The target is a helix-turn-helix domain-containing protein from Pseudomonadota.

Target sequence: MARPPETPAPESAQLVAVYKAVLQKVLDKRPSGTRQRIAAVLGKNRSFVSQITNPAYSTPIPAAHIEPILEVCHFSPREREAFLDAYAVAHPRRQSPADRGPKLRARTLLLPDLGDLERNRRLDVLLDNVIRDLADLLEEGDDEAARK

Starting minibinder sequence: SPRRWIPADYAFENPNRLLSEETLERLYANIARLFRRAGISPAVLEEFRRQVAAFERRNGRRVTQLEYFMLFVPVILRAFGVSEEEVRRFRRLN

A model of the two together, with the target as the first chain:
């Protein structure tokens, strides 16, 4: 049995797992020796690299290691943005001045043509409504948090 | 003939923010209302809820805003009749 369902991890550990999942997805696209290269660049052993690259371990990645990891793993600008956004959410007090970028993140999806204009429009409207609901409910949550 | 793929832009203010259980239940209630107006079976929402729950169990954490949306799109594509093969292609492309 891998995990108990009724005792969720603390929010901070969950947010660390989010950016580690982003890192892990990138590493899965890299050659098999990439973790060894990370260890060499950081001057760390294999166990340390395993802990910082595995979402199951709550060990946060020290800020000083971020740029070396991104460089040695050859993160694209899109991959870098995705990781740094998730890292900033987990560690808001570690935001650099370079994090002045837009708060709104655009994502382009490729959607299949459903074969007629009306069905395509219905899909678009449905997805736009879901995006609007996400924005509205997160705004409500922010207002409630500000009241406390 | 090959299927055409159409770019669509979506904006997320906080794509990596976790969605609490309370927020998820409110989102599901809004989706239920949306599906009733659109004539989409409630079974589609129940499948989506199962997939979110399964994701959270597998990862030991709550779903983020972006993950919630990315789990939703394949479910709705299947409800619109997109084949499983093309849903797999959607996942590879996105």
């Amino acid at each position: 049995m891998a995990r108990p369902p009724e005792t969720p991890a603390p929010e901070s550990a969950q947010l660390v797992a989010v950016y580690k999942a982003v890192l892990q997805k990138v590493l899965d696209k890299r050659p098999s020796g990439t973790r060894q290269r990370i260890a060499a660049v950081l001057g760390k052993n294999r166990s340390f690299v395993s802990q910082i690259t595995n979402p199951a371990y709550s060990t946060p990645i020290p800020a000083a290691h971020i740029e070396p990891i991104l460089e040695v793993c050859h993160f694209s600008p899109r991959e870098r943005e995705a990781f740094l956004d998730a890292y900033a959410v987990a560690h808001p007090r570690r935001q650099s001045p370079a994090d002045r970028g837009p708060k709104l993140r655009a994502r382009t999806l490729l959607l299949p043509d459903l074969g007629d204009l009306e069905r395509n429009r219905r899909l678009d409207v449905l997805l736009d409504n879901v995006i609007r609901d996400l924005a509205d409910l997160l705004e409500e949550g922010d207002d409630e948090a500000a009241r406390k | 003939s090959p299927r055409r793929w159409i770019p669509a832009d979506y904006a997320f203010e906080n794509p990596n923010r976790l969605l609490s259980e309370e927020t998820l239940e409110r989102l599901y209630a809004n989706i239920a209302r949306l599906f009733r107006r659109a004539g989409i079976s409630p079974a589609v929402l129940e499948e989506f809820r199962r997939q979110v729950a399964a994701f959270e169990r597998r990862n030991g954490r709550r779903v983020t805003q972006l993950e919630y949306f990315m789990l939703f799109v394949p479910v709705i594509l299947r409800a619109f009749g997109v084949s499983e093969e093309e849903v797999r292609r959607f996942r590879r492309l996105n």

All structures and binding effects described here are computed predictions rather than experimental measurements.

## Mutant 1: R3H

R3H is predicted to be tolerated, with no clear gain. In this loop near the binder's N-terminus, histidine rests against target P112 and hydrogen-bonds to the backbone of target D113, just as arginine does. The preserved contacts probably explain the similar result. The starting design remains the parent sequence, the best design so far and the basis of the next mutant.

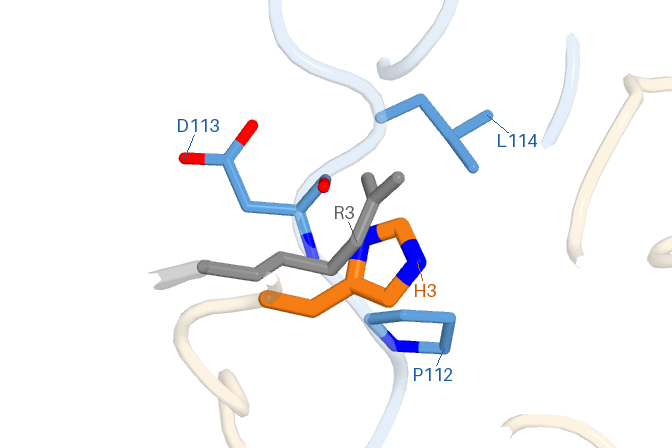
R3H beside target P112, D113 and L114, with the old side chain in gray, the new one in orange and target residues in blue. Each close-up shows one of several predicted models, with close polar atoms joined by dashes; the description keeps to bonds found in a majority of the models.

## Mutant 2: G60N

With G60N, predicted affinity is essentially unchanged. The loop glycine only grazes target A9, and asparagine makes similarly faint contact with target P5 and A9. The added amide finds no steady hydrogen-bonding partner on the target, and the change is not kept.

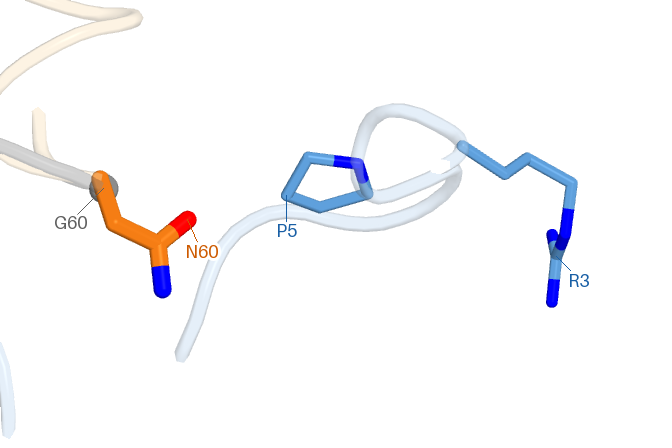
G60N with target R3 and P5.

## Mutant 3: L77F

L77F is predicted to be harmless but is not adopted. In binder helix 3, leucine contacts target P112 and L123, and the larger phenylalanine also reaches target L111. Meanwhile, binder I76, V82 and F90 lose contact with target L123, P112 and L111, respectively. The ring appears to redistribute hydrophobic packing without improving it.

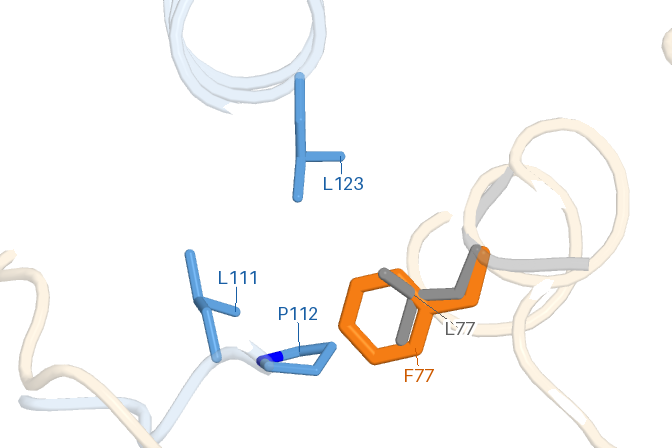
L77F with target L111, P112 and L123.

## Mutant 4: R57N

The R57N mutant is expected to bind about as well as the parent sequence. Neither arginine nor asparagine at this helix 2 position makes lasting contact with the target, so removing the positive charge has little evident bearing on the interface. R57 stays.

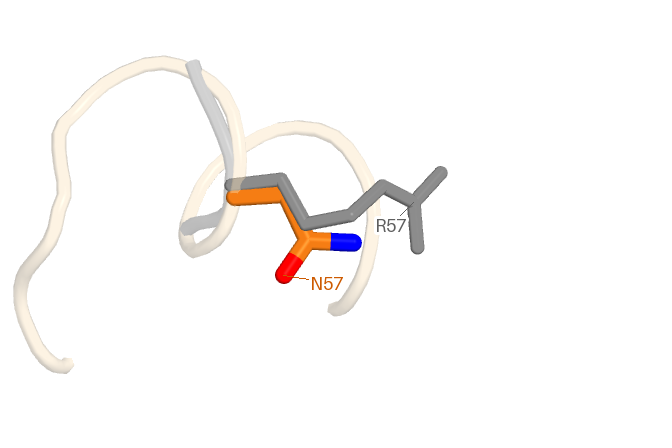
R57N, with no target residue near enough to be drawn.

## Mutant 5: N30H

Predicted affinity holds level with N30H. Asparagine in binder helix 1 lies against target D133, and histidine keeps that contact while adding a hydrogen bond to the same residue. Such a bond may gain little because both polar partners must give up interactions with water to form it. The parent sequence is retained.

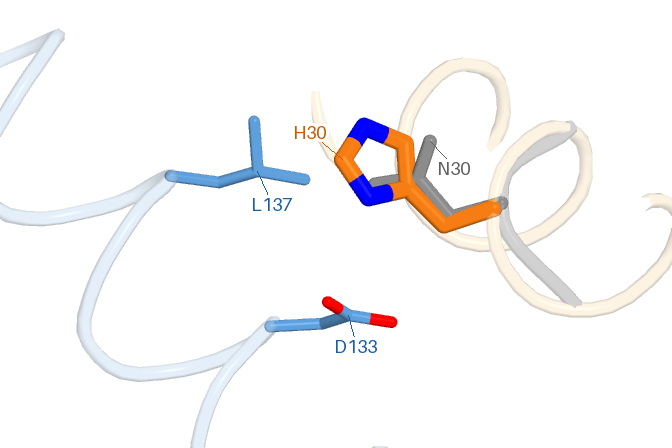
N30H with target D133 and L137.

## Mutant 6: F90L

F90L is predicted to be tolerated, without benefit, and is set aside. Phenylalanine in binder helix 4 sits against target strand residues L109 and L111, whereas the smaller leucine only brushes target L110, L111 and P112. Binder L34, F69 and V73 also lose some packing. Binder Y10 gains contact with target L111, which may partly compensate, but the contacts do not fully explain why these losses cost so little.

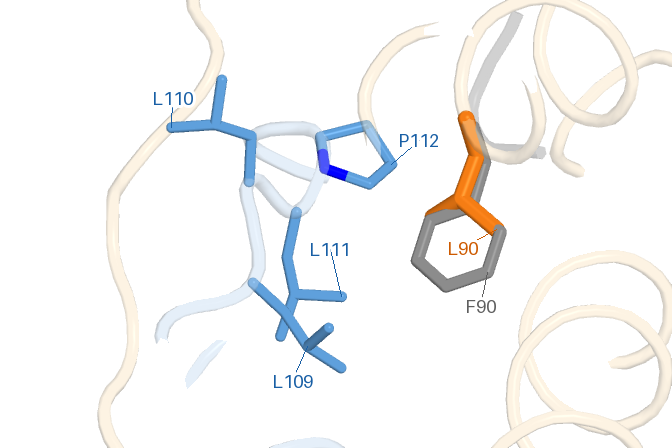
F90L with target L109, L110, L111 and P112.

## Mutant 7: N16F

N16F is predicted to be advantageous. The loop asparagine contacts only target A86, while phenylalanine spreads across a helical surface formed by target V18, V22, A82, D85 and A86. This patch is mostly valine and alanine, so burial of nonpolar surface beneath the aromatic ring is the likely source of the gain. Elsewhere, binder N30 gains a hydrogen bond to target D133. N16F becomes part of the parent sequence.

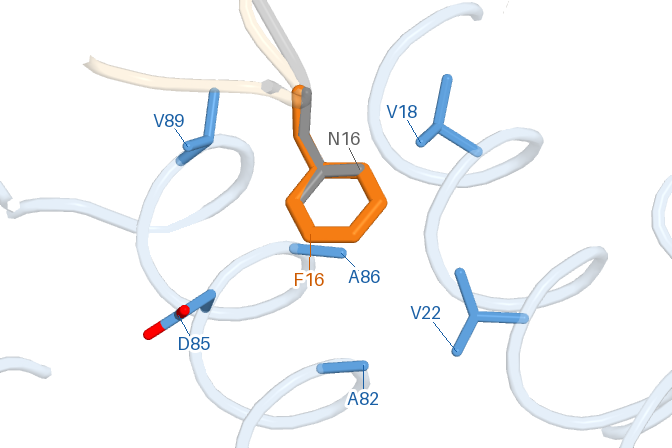
N16F with target V18, V22, A82, D85, A86 and V89.

## Mutant 8: F12K

F12K leaves predicted affinity close to that of the new parent sequence. Phenylalanine, at the end of the binder's strand, shares a backbone hydrogen bond with target R105 and leans on target R107 and I131. Lysine exchanges these interactions for a salt bridge to target E139. Near the strand's other end, binder R3 shifts toward target L111, and both R3 and R4 lose hydrogen bonds to target D113. Gains and losses seem to balance, and F12 is retained.

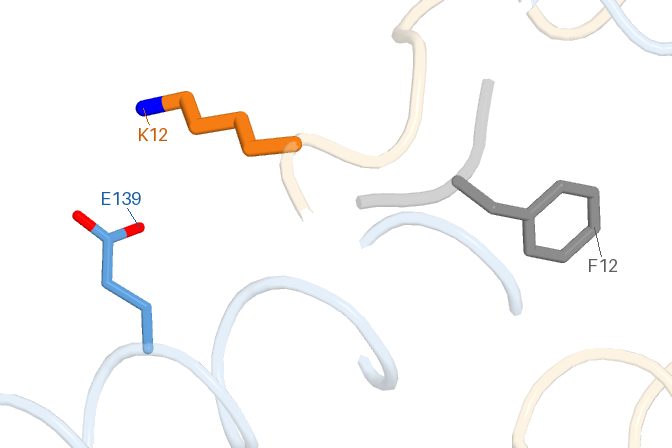
F12K with target E139, with the old binder superimposed on the new pose.

## Mutant 9: R17Q

R17Q is predicted to be neither helpful nor harmful. The loop arginine touches target L138 and forms a salt bridge with target D142. Neutral glutamine gives up both and only skims target V89. This suggests that the charge pair contributes little overall, as is common where water competes for charged groups. The change is not carried forward.

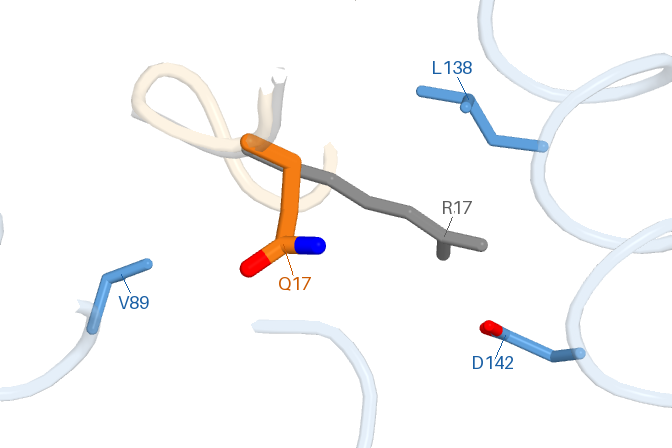
R17Q with target V89, L138 and D142.

## Mutant 10: E13V

Predicted affinity increases with E13V. In the loop just beyond the binder's strand, glutamate has only marginal contact with target P102, K103 and L104. Valine forms a backbone-to-backbone hydrogen bond with target K103 and touches target A135. Its side chain cannot make that bond itself, but beta-branched residues favor extended conformations, so it may position the backbone to prolong the pairing between the chains. E13V joins N16F in the parent sequence.

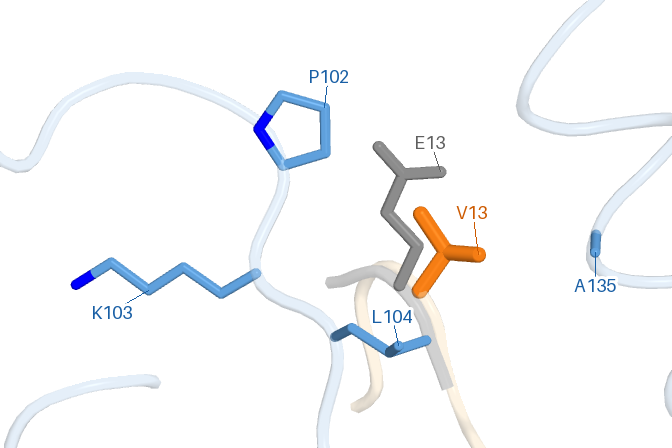
E13V with target P102, K103, L104 and A135.

## Mutant 11: P7W

The P7W mutant is expected to be a weaker binder than the parent sequence. Proline in the binder's strand lies against target L110, and tryptophan contacts both L110 and target T108. Binder Y10 gains packing with target L111 and binder N14 gains hydrogen bonding to target K103, while binder F69 separates from target L109. These mostly added contacts do not readily explain the decline. The bulky ring may disturb nearby packing, or proline's rigidity may help set the strand's shape. P7 is kept.

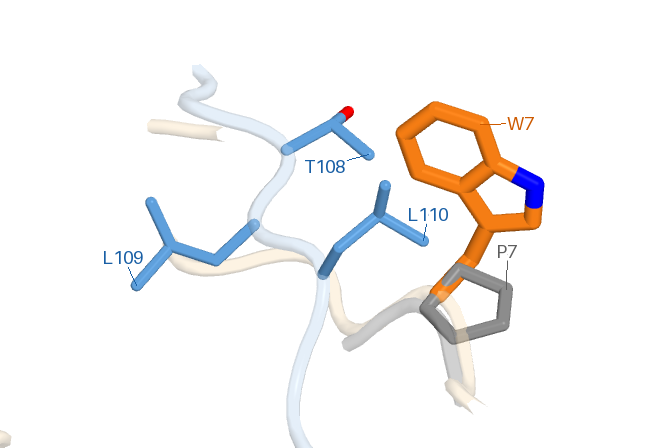
P7W with target T108, L109 and L110.

## Mutant 12: R26G

R26G is predicted to be harmless, though no improvement. Arginine in binder helix 1 lies along target L137 and pairs with the negative charge of target E140. Glycine retains only a trace of the L137 contact, and binder N30 loses its hydrogen bond to target D133. As with R17Q, the salt bridge appears dispensable when removed alone. The parent sequence keeps R26.

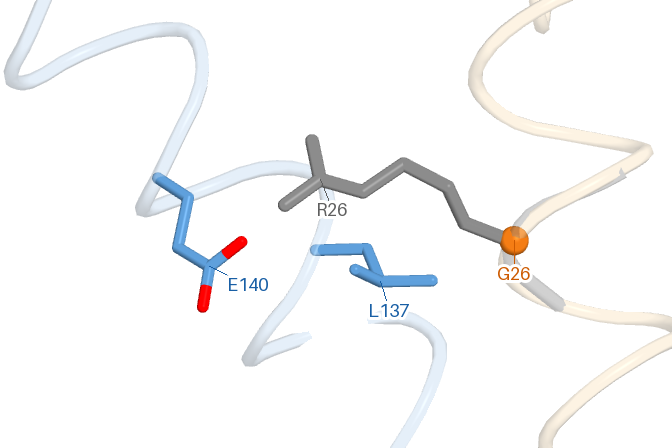
R26G with target L137 and E140.

## Mutant 13: I40V

I40V has little effect on predicted affinity. Both isoleucine and valine make only glancing contact with target L126 from this binder loop. Shortening the side chain by one carbon probably changes little buried surface, and the change is left out.

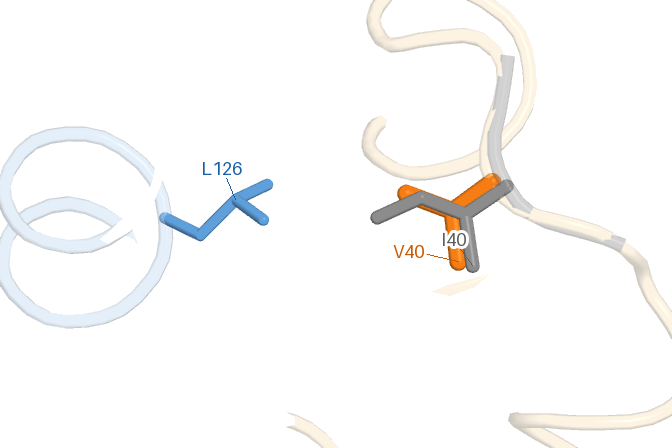
I40V with target L126.

## Mutant 14: F80L

For F80L, predicted affinity is about the same as for the parent sequence. Phenylalanine in binder helix 3 nestles among target L114, R122, L123 and L126, with a backbone hydrogen bond to target R119. Leucine preserves all of this except the L126 contact, which binder I76 also loses. A smaller hydrophobic side chain thus seems adequate here, but it offers no advantage and F80 stays.

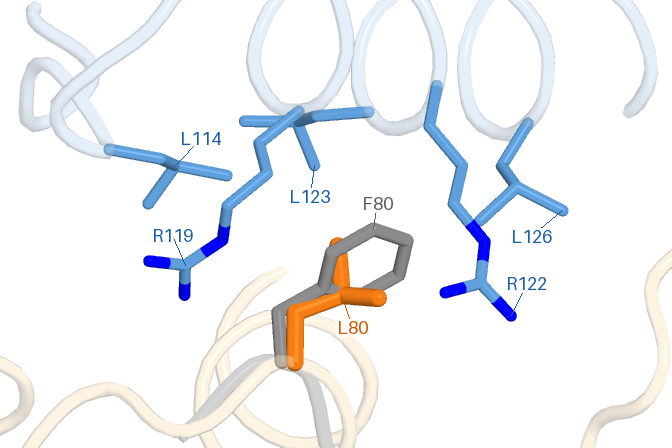
F80L with target L114, R119, R122, L123 and L126.

## Mutant 15: I6R

I6R is predicted to be helpful. Isoleucine in the binder's strand makes a backbone hydrogen bond with target L111 and touches target D113. Arginine keeps the backbone bond, trades the D113 contact for packing against target L111 and N120, and forms a salt bridge with target D124. Its long aliphatic stem and charged tip plausibly suit a site where a leucine lies near an acidic residue. The gain comes despite binder P7 and F35 losing contact with target L110 and L126, respectively, and I6R is carried forward.

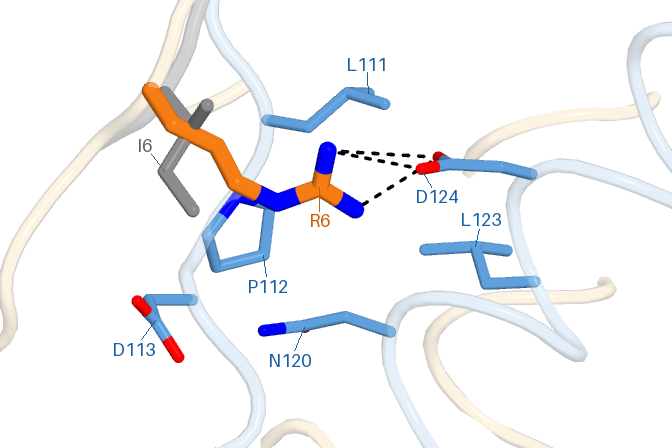
I6R with target L111, P112, D113, N120, L123 and D124.

## Final design and target preferences

The best design is I6R+E13V+N16F, whose predicted affinity is far higher than that of the starting design. Its interface is modelled with confidence.

Final sequence: SPRRWRPADYAFVNPFRLLSEETLERLYANIARLFRRAGISPAVLEEFRRQVAAFERRNGRRVTQLEYFMLFVPVILRAFGVSEEEVRRFRRLN

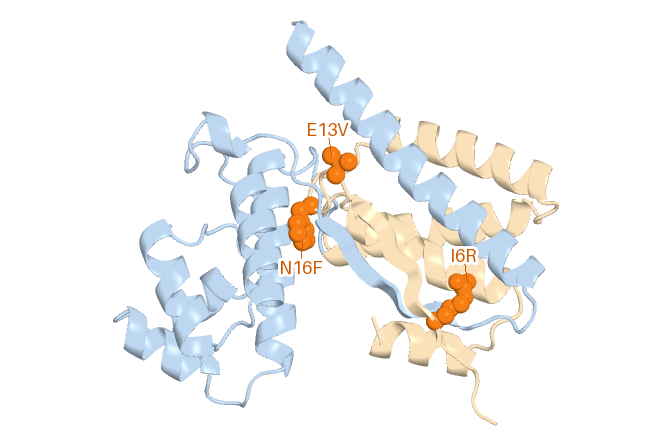
The final complex, with the target in pale blue, the binder in pale orange and the side chains changed by I6R+E13V+N16F as orange spheres.

The predictions favor a binder that pairs a strand with the target's strand. The backbones of binder residues 4, 6, 8, 10 and 12 hydrogen-bond to target D113, L111, L109, R107 and R105, respectively, and binder V13 extends the pairing to target K103. Alongside, hydrophobic binder residues Y10, L27, Y68, F69, F72, V73, I76, L77 and F80 cover the target's helical face from L123 to L137. Most of these positions are untested, but exchanging leucine and phenylalanine at binder position 77, 80 or 90 is predicted to be tolerated.

The predicted gains come from matching side chains to nearby target surface. Binder position 16 favors an aromatic ring over the patch around target V18, V22, A82 and A86. Position 13 favors valine over glutamate, and position 6 favors a long, positive side chain that reaches target D124.

A polar contact alone is no guarantee of higher predicted affinity: adding a hydrogen bond at binder position 30, or removing a salt bridge at 17 or 26, makes little difference. The changes tried at peripheral positions 40, 57 and 60 are likewise neutral. The predictions argue against replacing binder P7 with bulky tryptophan, even though it touches more of the target.